# A nanobody against a Shewanella DUF3261 protein

The target was the DUF3261 domain-containing protein from Shewanella.

Target sequence: MRSIVCLLLLGIISGCQSSHRWQQTCVPLAATANYCLAPLPWQQHVTPLPADIAQQVRFEHNGKAQELLLQLQFAPENEIMVGLAPLGQSLFTLSFDGNTLNSEHSVLLASNFRGDYLMAVQQLVYWPAAMVQQAIPEANIRDFRCQQGYCRELTLNGKMLASIHYEQTPGWQSPVAVELPDANLRLTIKPM

Starting nanobody, numbered sequentially along the chain: QVQLQESGGGLVMTGGSLRLSCAVSGRTFGLLAMAWFRQAPGKEREFVSGMLWILKKTYSADSVKDRFTISRDKTKNTVYLQMNSLKPEDTAVYYCAASKPGDIDYIYNPSSYNYWGQGTQVTVSS

Every structure and binding effect described here was computed rather than measured.

## CDR1, CDR2 and the strand around target Gln71

The first variant was I54W+G102H. In the binder's CDR2, Ile54 lay against target Asp52, Ile53, Ala54, Gln71 and Gln73, while Gly102 in CDR3 grazed target Ser90. Predicted binding was sharply reduced. No reliable complex emerged, so we can only suspect that tryptophan was too bulky, and the histidine may also have contributed.

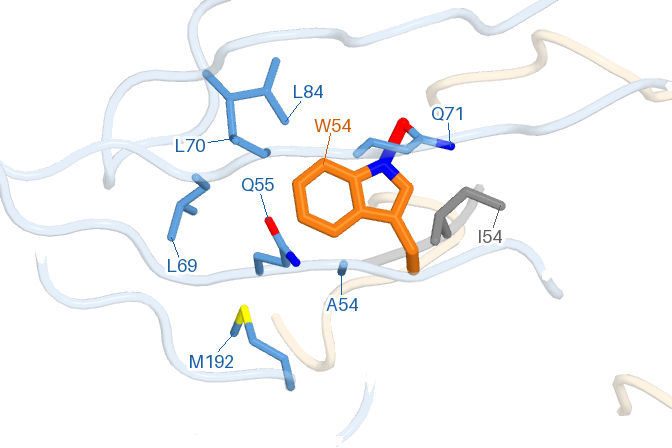
I54W, with the old side chain in gray, the new one in orange, and target residues including Ala54, Leu69 and Gln71 in blue. Each close-up shows one of several predicted models, with close polar atoms joined by dashes; some don't hold up in repeat predictions, and the text doesn't count them.

In L32N+L52N+I54Q, Ile54 changed along with binder Leu52, which rested on target Leu84, and Leu32, which brushed target Gln71, Val82, Leu84 and Ser90. This was predicted to destabilize the complex severely. The binder could not be placed with confidence, perhaps because polar amides were poor partners for a largely greasy surface.

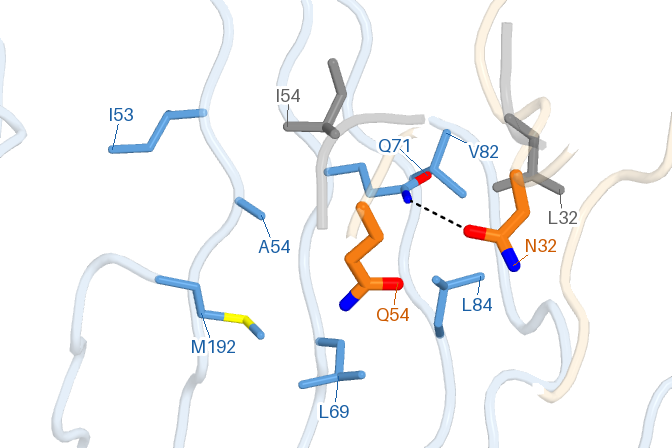
I54Q and L32N near target Ile53, Gln71, Val82 and Leu84.

Next came F29Q+L52G+Y59D. Binder Phe29 nestled among target Gln73, Phe74, Ala75, Asn78, Glu79 and Ile80, Leu52 met target Leu84, and Tyr59 hydrogen-bonded to the backbone of target Leu87. The variant was far inferior by the score, with no dependable binding geometry. Removing two rings and a leucine probably cost too much buried surface.

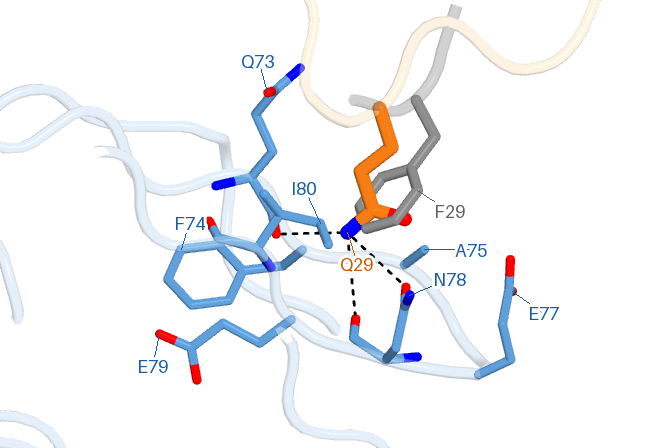
F29Q beside target Gln73, Phe74, Ala75 and Ile80.

L32Q+I54M revisited the binder's loosely engaged Leu32 and closely packed Ile54, both next to target Gln71. It was predicted to weaken binding. Gln32 reached target Val82 and made a backbone hydrogen bond to Gln71, but binder Leu31 lost its own bond there, and Met54 missed target Ala54 and Gln73. Methionine may have fitted less snugly than a branched side chain.

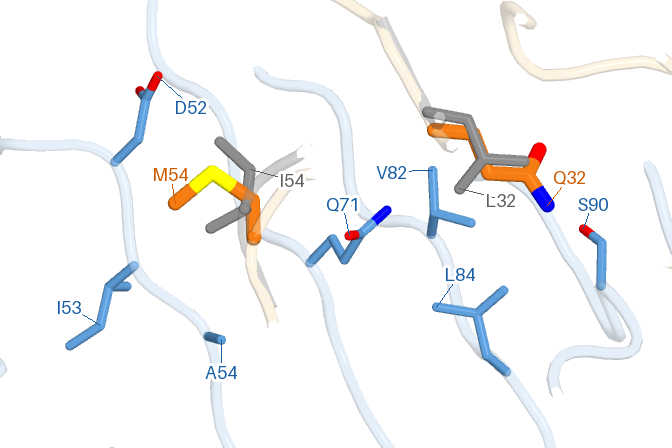
I54M and L32Q with target Asp52, Ile53, Gln71 and Val82.

F29W+W53F exchanged aromatic rings at binder Phe29, seated by target Phe74 and Ile80, and Trp53, which skimmed target Gln71 and Gln73. Predicted binding was reduced. The docking was too uncertain to read contacts from, though the larger ring at position 29 may have been hard to accommodate.

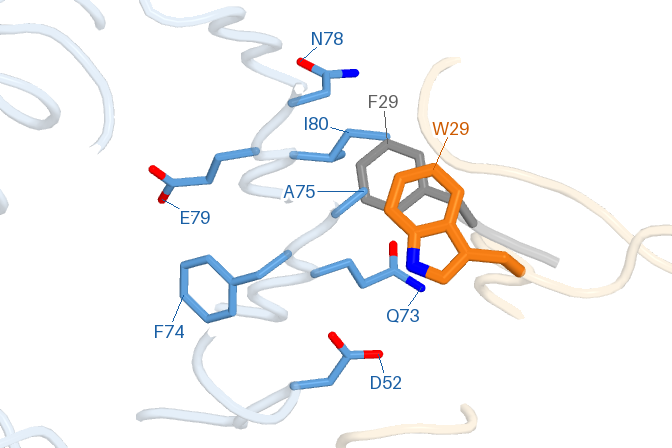
F29W near target Gln73, Phe74, Asn78 and Ile80.

I54V+I104L shortened binder Ile54, on the target patch around Ile53 and Gln71, and reshaped Ile104, which lightly met target Ser90 and Ser106. The pair was predicted to strengthen binding and entered the parent sequence. Val54 kept all of isoleucine's partners, while Leu104 only grazed target Leu84 and Ser90. Binder Leu32, Lys57 and Tyr59 gained contacts with target Val82, Leu69 and Pro86, respectively, although Gly30 lost its bond to target Gln73. A smaller branched residue may have let neighboring loops settle closer.

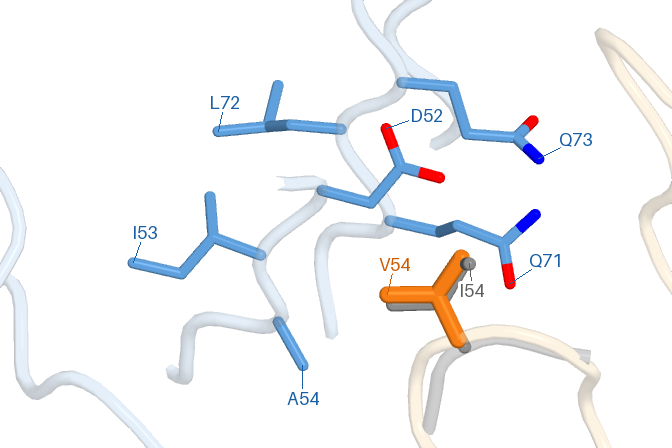
I54V against target Asp52, Ile53, Ala54 and Gln71.

## The target loop around Gly88 and the neighboring strands

L31N+I107V altered two binder residues that hydrogen-bonded through their backbones, Leu31 to target Gln71 and Gln73, and Ile107 to target Gly88. It was predicted to impair binding. Asn31 kept only the Gln71 bond, and Val107 made no lasting contact. The original side chains may have helped hold their backbones in position.

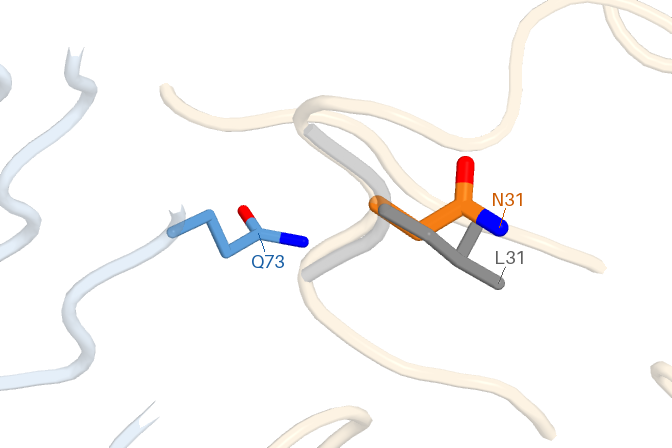
L31N beside target Gln73.

L52G+Y59N+I107L replaced binder Leu52 on target Leu84, Tyr59 along target Pro86, Leu87 and Gly88, and Ile107 at target Gly88. This variant was inferior by the score. None of the new residues held steady contact, and packing on target Val82 and Leu69 also fell away. Glycine and asparagine were probably too short to reach, though the three effects could not be separated.

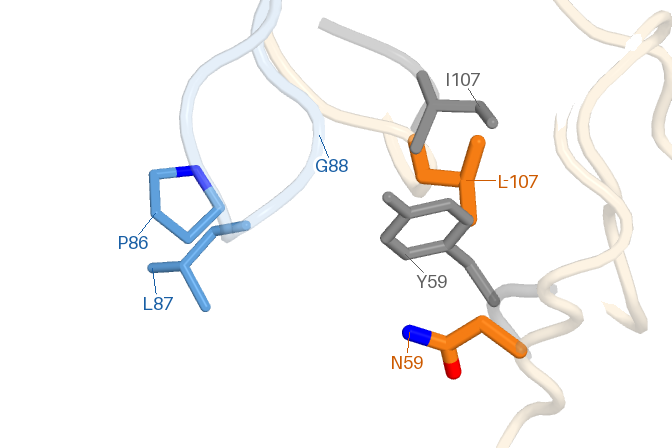
Y59N and I107L by target Pro86, Leu87 and Gly88.

Within CDR3, P101A+Y106F changed Pro101, which sat on target Ile80, Val82 and Thr93, and Tyr106, which covered target Gly88 and Gln89. Predicted binding was improved, and both changes joined the parent sequence. Ala101 touched its patch only lightly, and Phe106 preserved the ring's contacts without the hydroxyl. The backbones of binder Thr28 and Gly30 gained bonds to target Gln73, while Tyr59 lost one to target Gly88. Trimming CDR3 may have helped CDR1 seat itself.

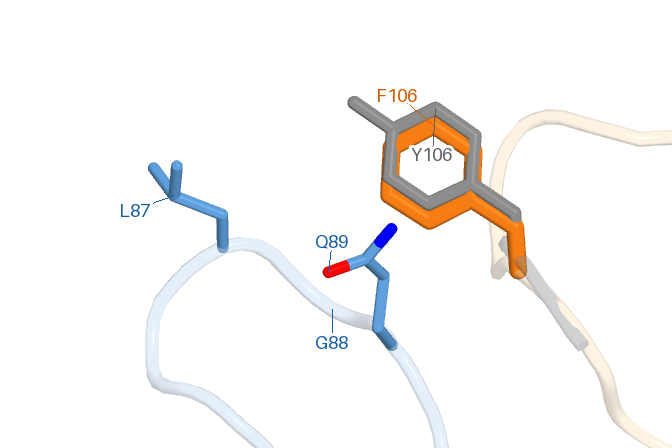
Y106F next to target Leu87, Gly88 and Gln89.

L52R+S112D put charges at binder Leu52, the partner of target Leu84, and Ser112, which had no regular partner. It was predicted to weaken binding greatly. Arg52 still met Leu84 and added a hydrogen bond to the target's Gly88 backbone, while Asp112 stayed clear. However, binder Thr28, Leu32 and Leu55 all lost contacts. The new bond may not have repaid the cost of bringing a charge onto a nonpolar surface.

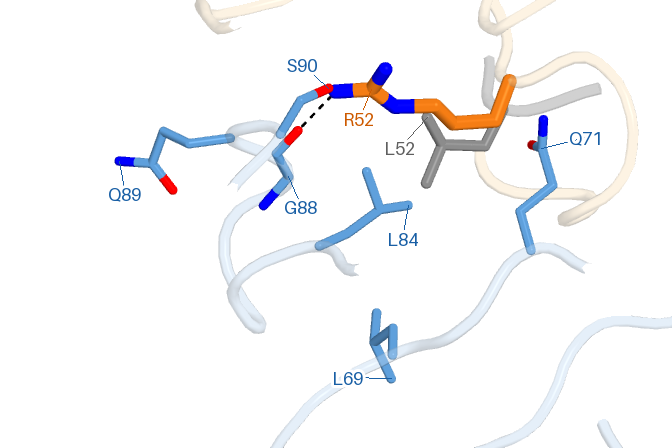
L52R among target Leu69, Leu84 and Gly88.

In CDR1, L31I+L32V changed Leu31, backbone-bonded to target Gln71 and Gln73, and Leu32, which leaned on target Gln71, Val82 and Leu84. Predicted binding was essentially unchanged, and the parent sequence stayed as it was. Ile31 kept the Gln73 bond, and Val32 touched Val82 and bonded to Gln71 through its backbone. Gains and losses nearby apparently balanced.

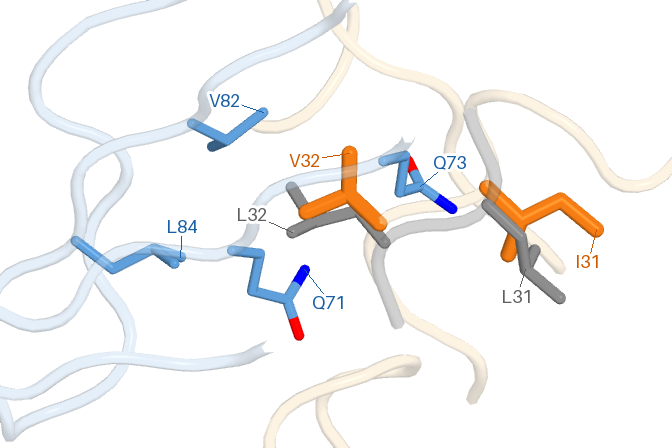
L32V and L31I with target Gln71, Gln73, Val82 and Leu84.

T28Y+K57M replaced binder Thr28, whose backbone bonded to target Gln73, and Lys57, which lay across target Leu69 and Pro86. The result was far inferior by the score. Tyr28 merely brushed Gln73, and Met57 retained only Leu69. Either loss could have mattered, but these contacts hardly explained so large a drop.

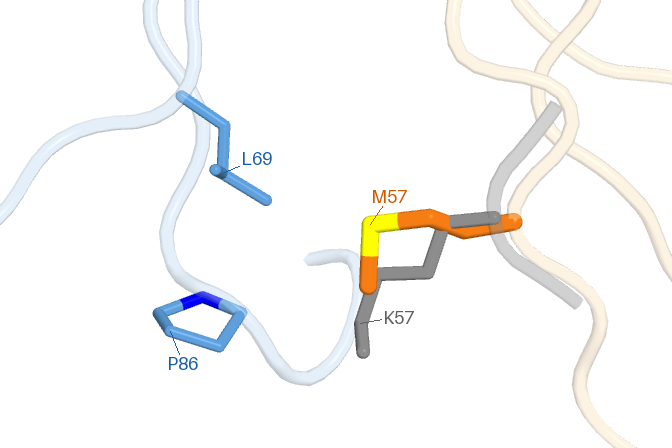
K57M near target Leu69 and Pro86.

## CDR3, the Ile80 patch and the surface near target Met192

A101V+F106W enlarged binder Ala101, just within reach of target Ile80, Val82 and Thr93, and Phe106, on target Gly88 and Gln89. This was predicted to destabilize the complex markedly. Val101 packed more fully, but Trp106 lost Gly88, binder Leu31 lost its bond to target Gln73, and Leu104 left target Ser90. The added bulk may have displaced the loops.

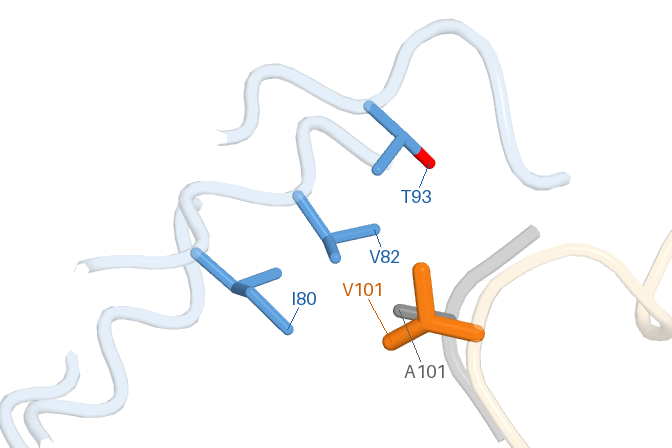
A101V facing target Ile80, Val82 and Thr93.

F29N+A101S made two binder residues polar: Phe29, cradled by target Gln73, Phe74, Ala75, Asn78 and Ile80, and Ala101, lightly touching the Ile80 patch. Predicted binding was greatly reduced. Neither new residue stayed in contact, and binder Thr28, Leu32 and Leu55 lost contacts too. Loss of the ring's broad surface was a likely cause, though it was not tested alone.

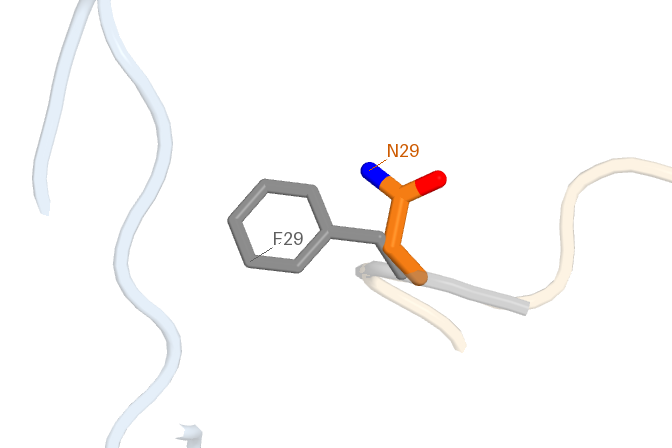
F29N, with the old binder overlaid on the new pose and no target residue close enough to draw.

L55A+D103N+N114A shortened binder Leu55, which spanned target Ala54, Leu69, Leu70, Gln71 and Met192, and replaced Asp103 and Asn114, neither in steady contact. It was predicted to stabilize the complex and became the parent sequence. Ala55 kept Gln71 and Met192 and made a backbone bond to Gln71. Binder Leu32 and Trp53 gained similar bonds, while Leu31 lost its bonds to target Gln71 and Gln73.

In CDR3, the Asn103 backbone bonded to target Ser90, Leu104 shifted from Ser90 to target Phe92, and Ala114 remained unengaged. Asp103 had been near target Glu104 in the starting model, so removing its charge may have eased repulsion, but no single change could be credited.

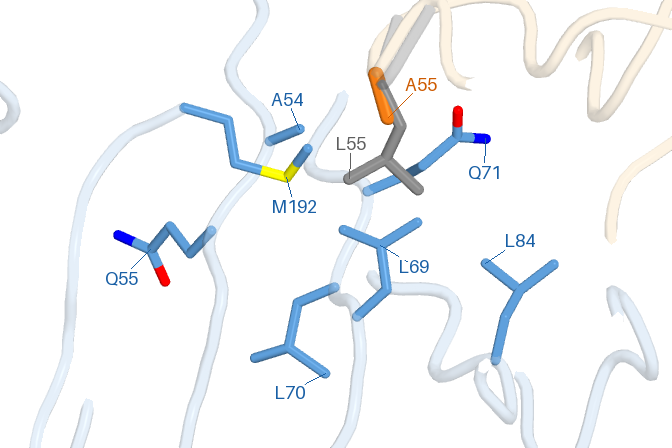
L55A among target Ala54, Leu69, Gln71 and Met192.

A101Q+N103Q lengthened binder Ala101, at the edge of target Ile80, Val82 and Thr93, and Asn103, bonded to target Ser90. The variant was predicted to impair binding. Gln101 pressed against Ile80 and Thr93, but Gln103 disengaged, and binder Leu104 traded target Phe92 and His105 for Ser90. The longer side chains may have unsettled CDR3.

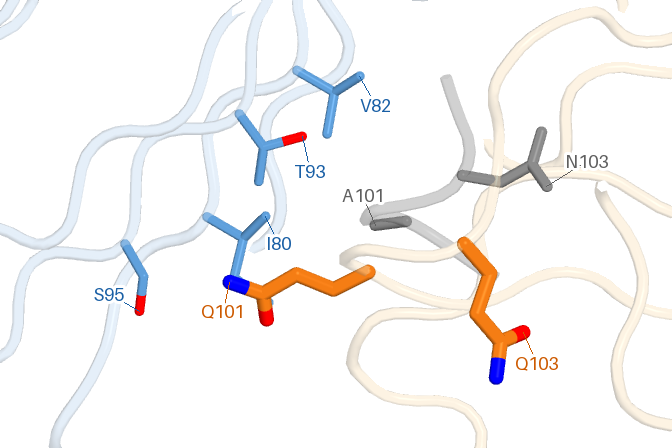
A101Q and N103Q near target Ile80, Val82, Thr93 and Ser95.

A101S+N103Q changed the same binder residues, Ala101 by the target's Ile80 patch and Asn103 at target Ser90. It was inferior by the score. Ser101 kept alanine's light contacts, yet Gln103 again made no steady contact, and binder Leu104 again left target Phe92 and His105. The repeated pattern pointed to N103Q without isolating it.

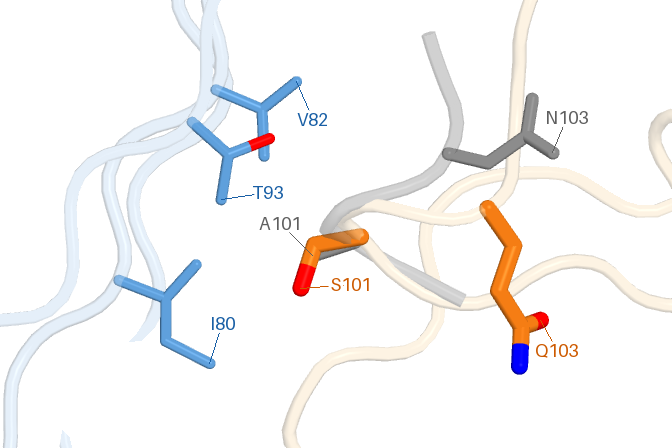
A101S and N103Q near target Ile80, Val82 and Thr93.

## The whole interface

The best design carried I54V+L55A+P101A+D103N+I104L+Y106F+N114A. It was far superior to the start by the score, and its interface was predicted with confidence.

Final sequence: QVQLQESGGGLVMTGGSLRLSCAVSGRTFGLLAMAWFRQAPGKEREFVSGMLWVAKKTYSADSVKDRFTISRDKTKNTVYLQMNSLKPEDTAVYYCAASKAGNLDFIYNPSSYAYWGQGTQVTVSS

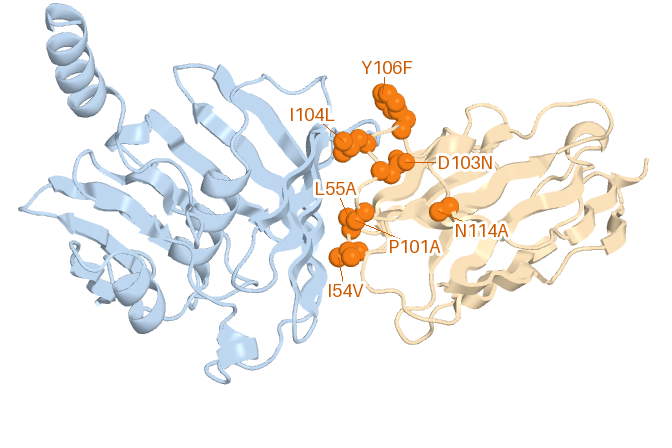
The final complex, with the target in pale blue, the binder in pale orange, and side chains that differ from the start as orange spheres.

So what did this target want from a binder? Along its strands, the predictions favored nonpolar side chains of fitting size: phenylalanine at binder position 29 against target Phe74 and Ile80, an aliphatic residue at 32 over target Val82, and leucine at 52 on target Leu84. A small branched residue at 54 and alanine at 55 accompanied a set of backbone hydrogen bonds to target Gln71.

Along the target's Pro86 to Ser90 loop and nearby strands, they favored keeping binder Tyr59 and Ile107, with a small Ala101, a neutral Asn103, Leu104 against target Phe92 and Phe106 on target Gln89. They disfavored variants with tryptophan at binder positions 29, 54 or 106, polar or charged replacements at 29, 52 or 54, glycine at 52, or glutamine at 103, as well as the pair T28Y+K57M. Because the changes always came in groups, each single-position preference remained an inference.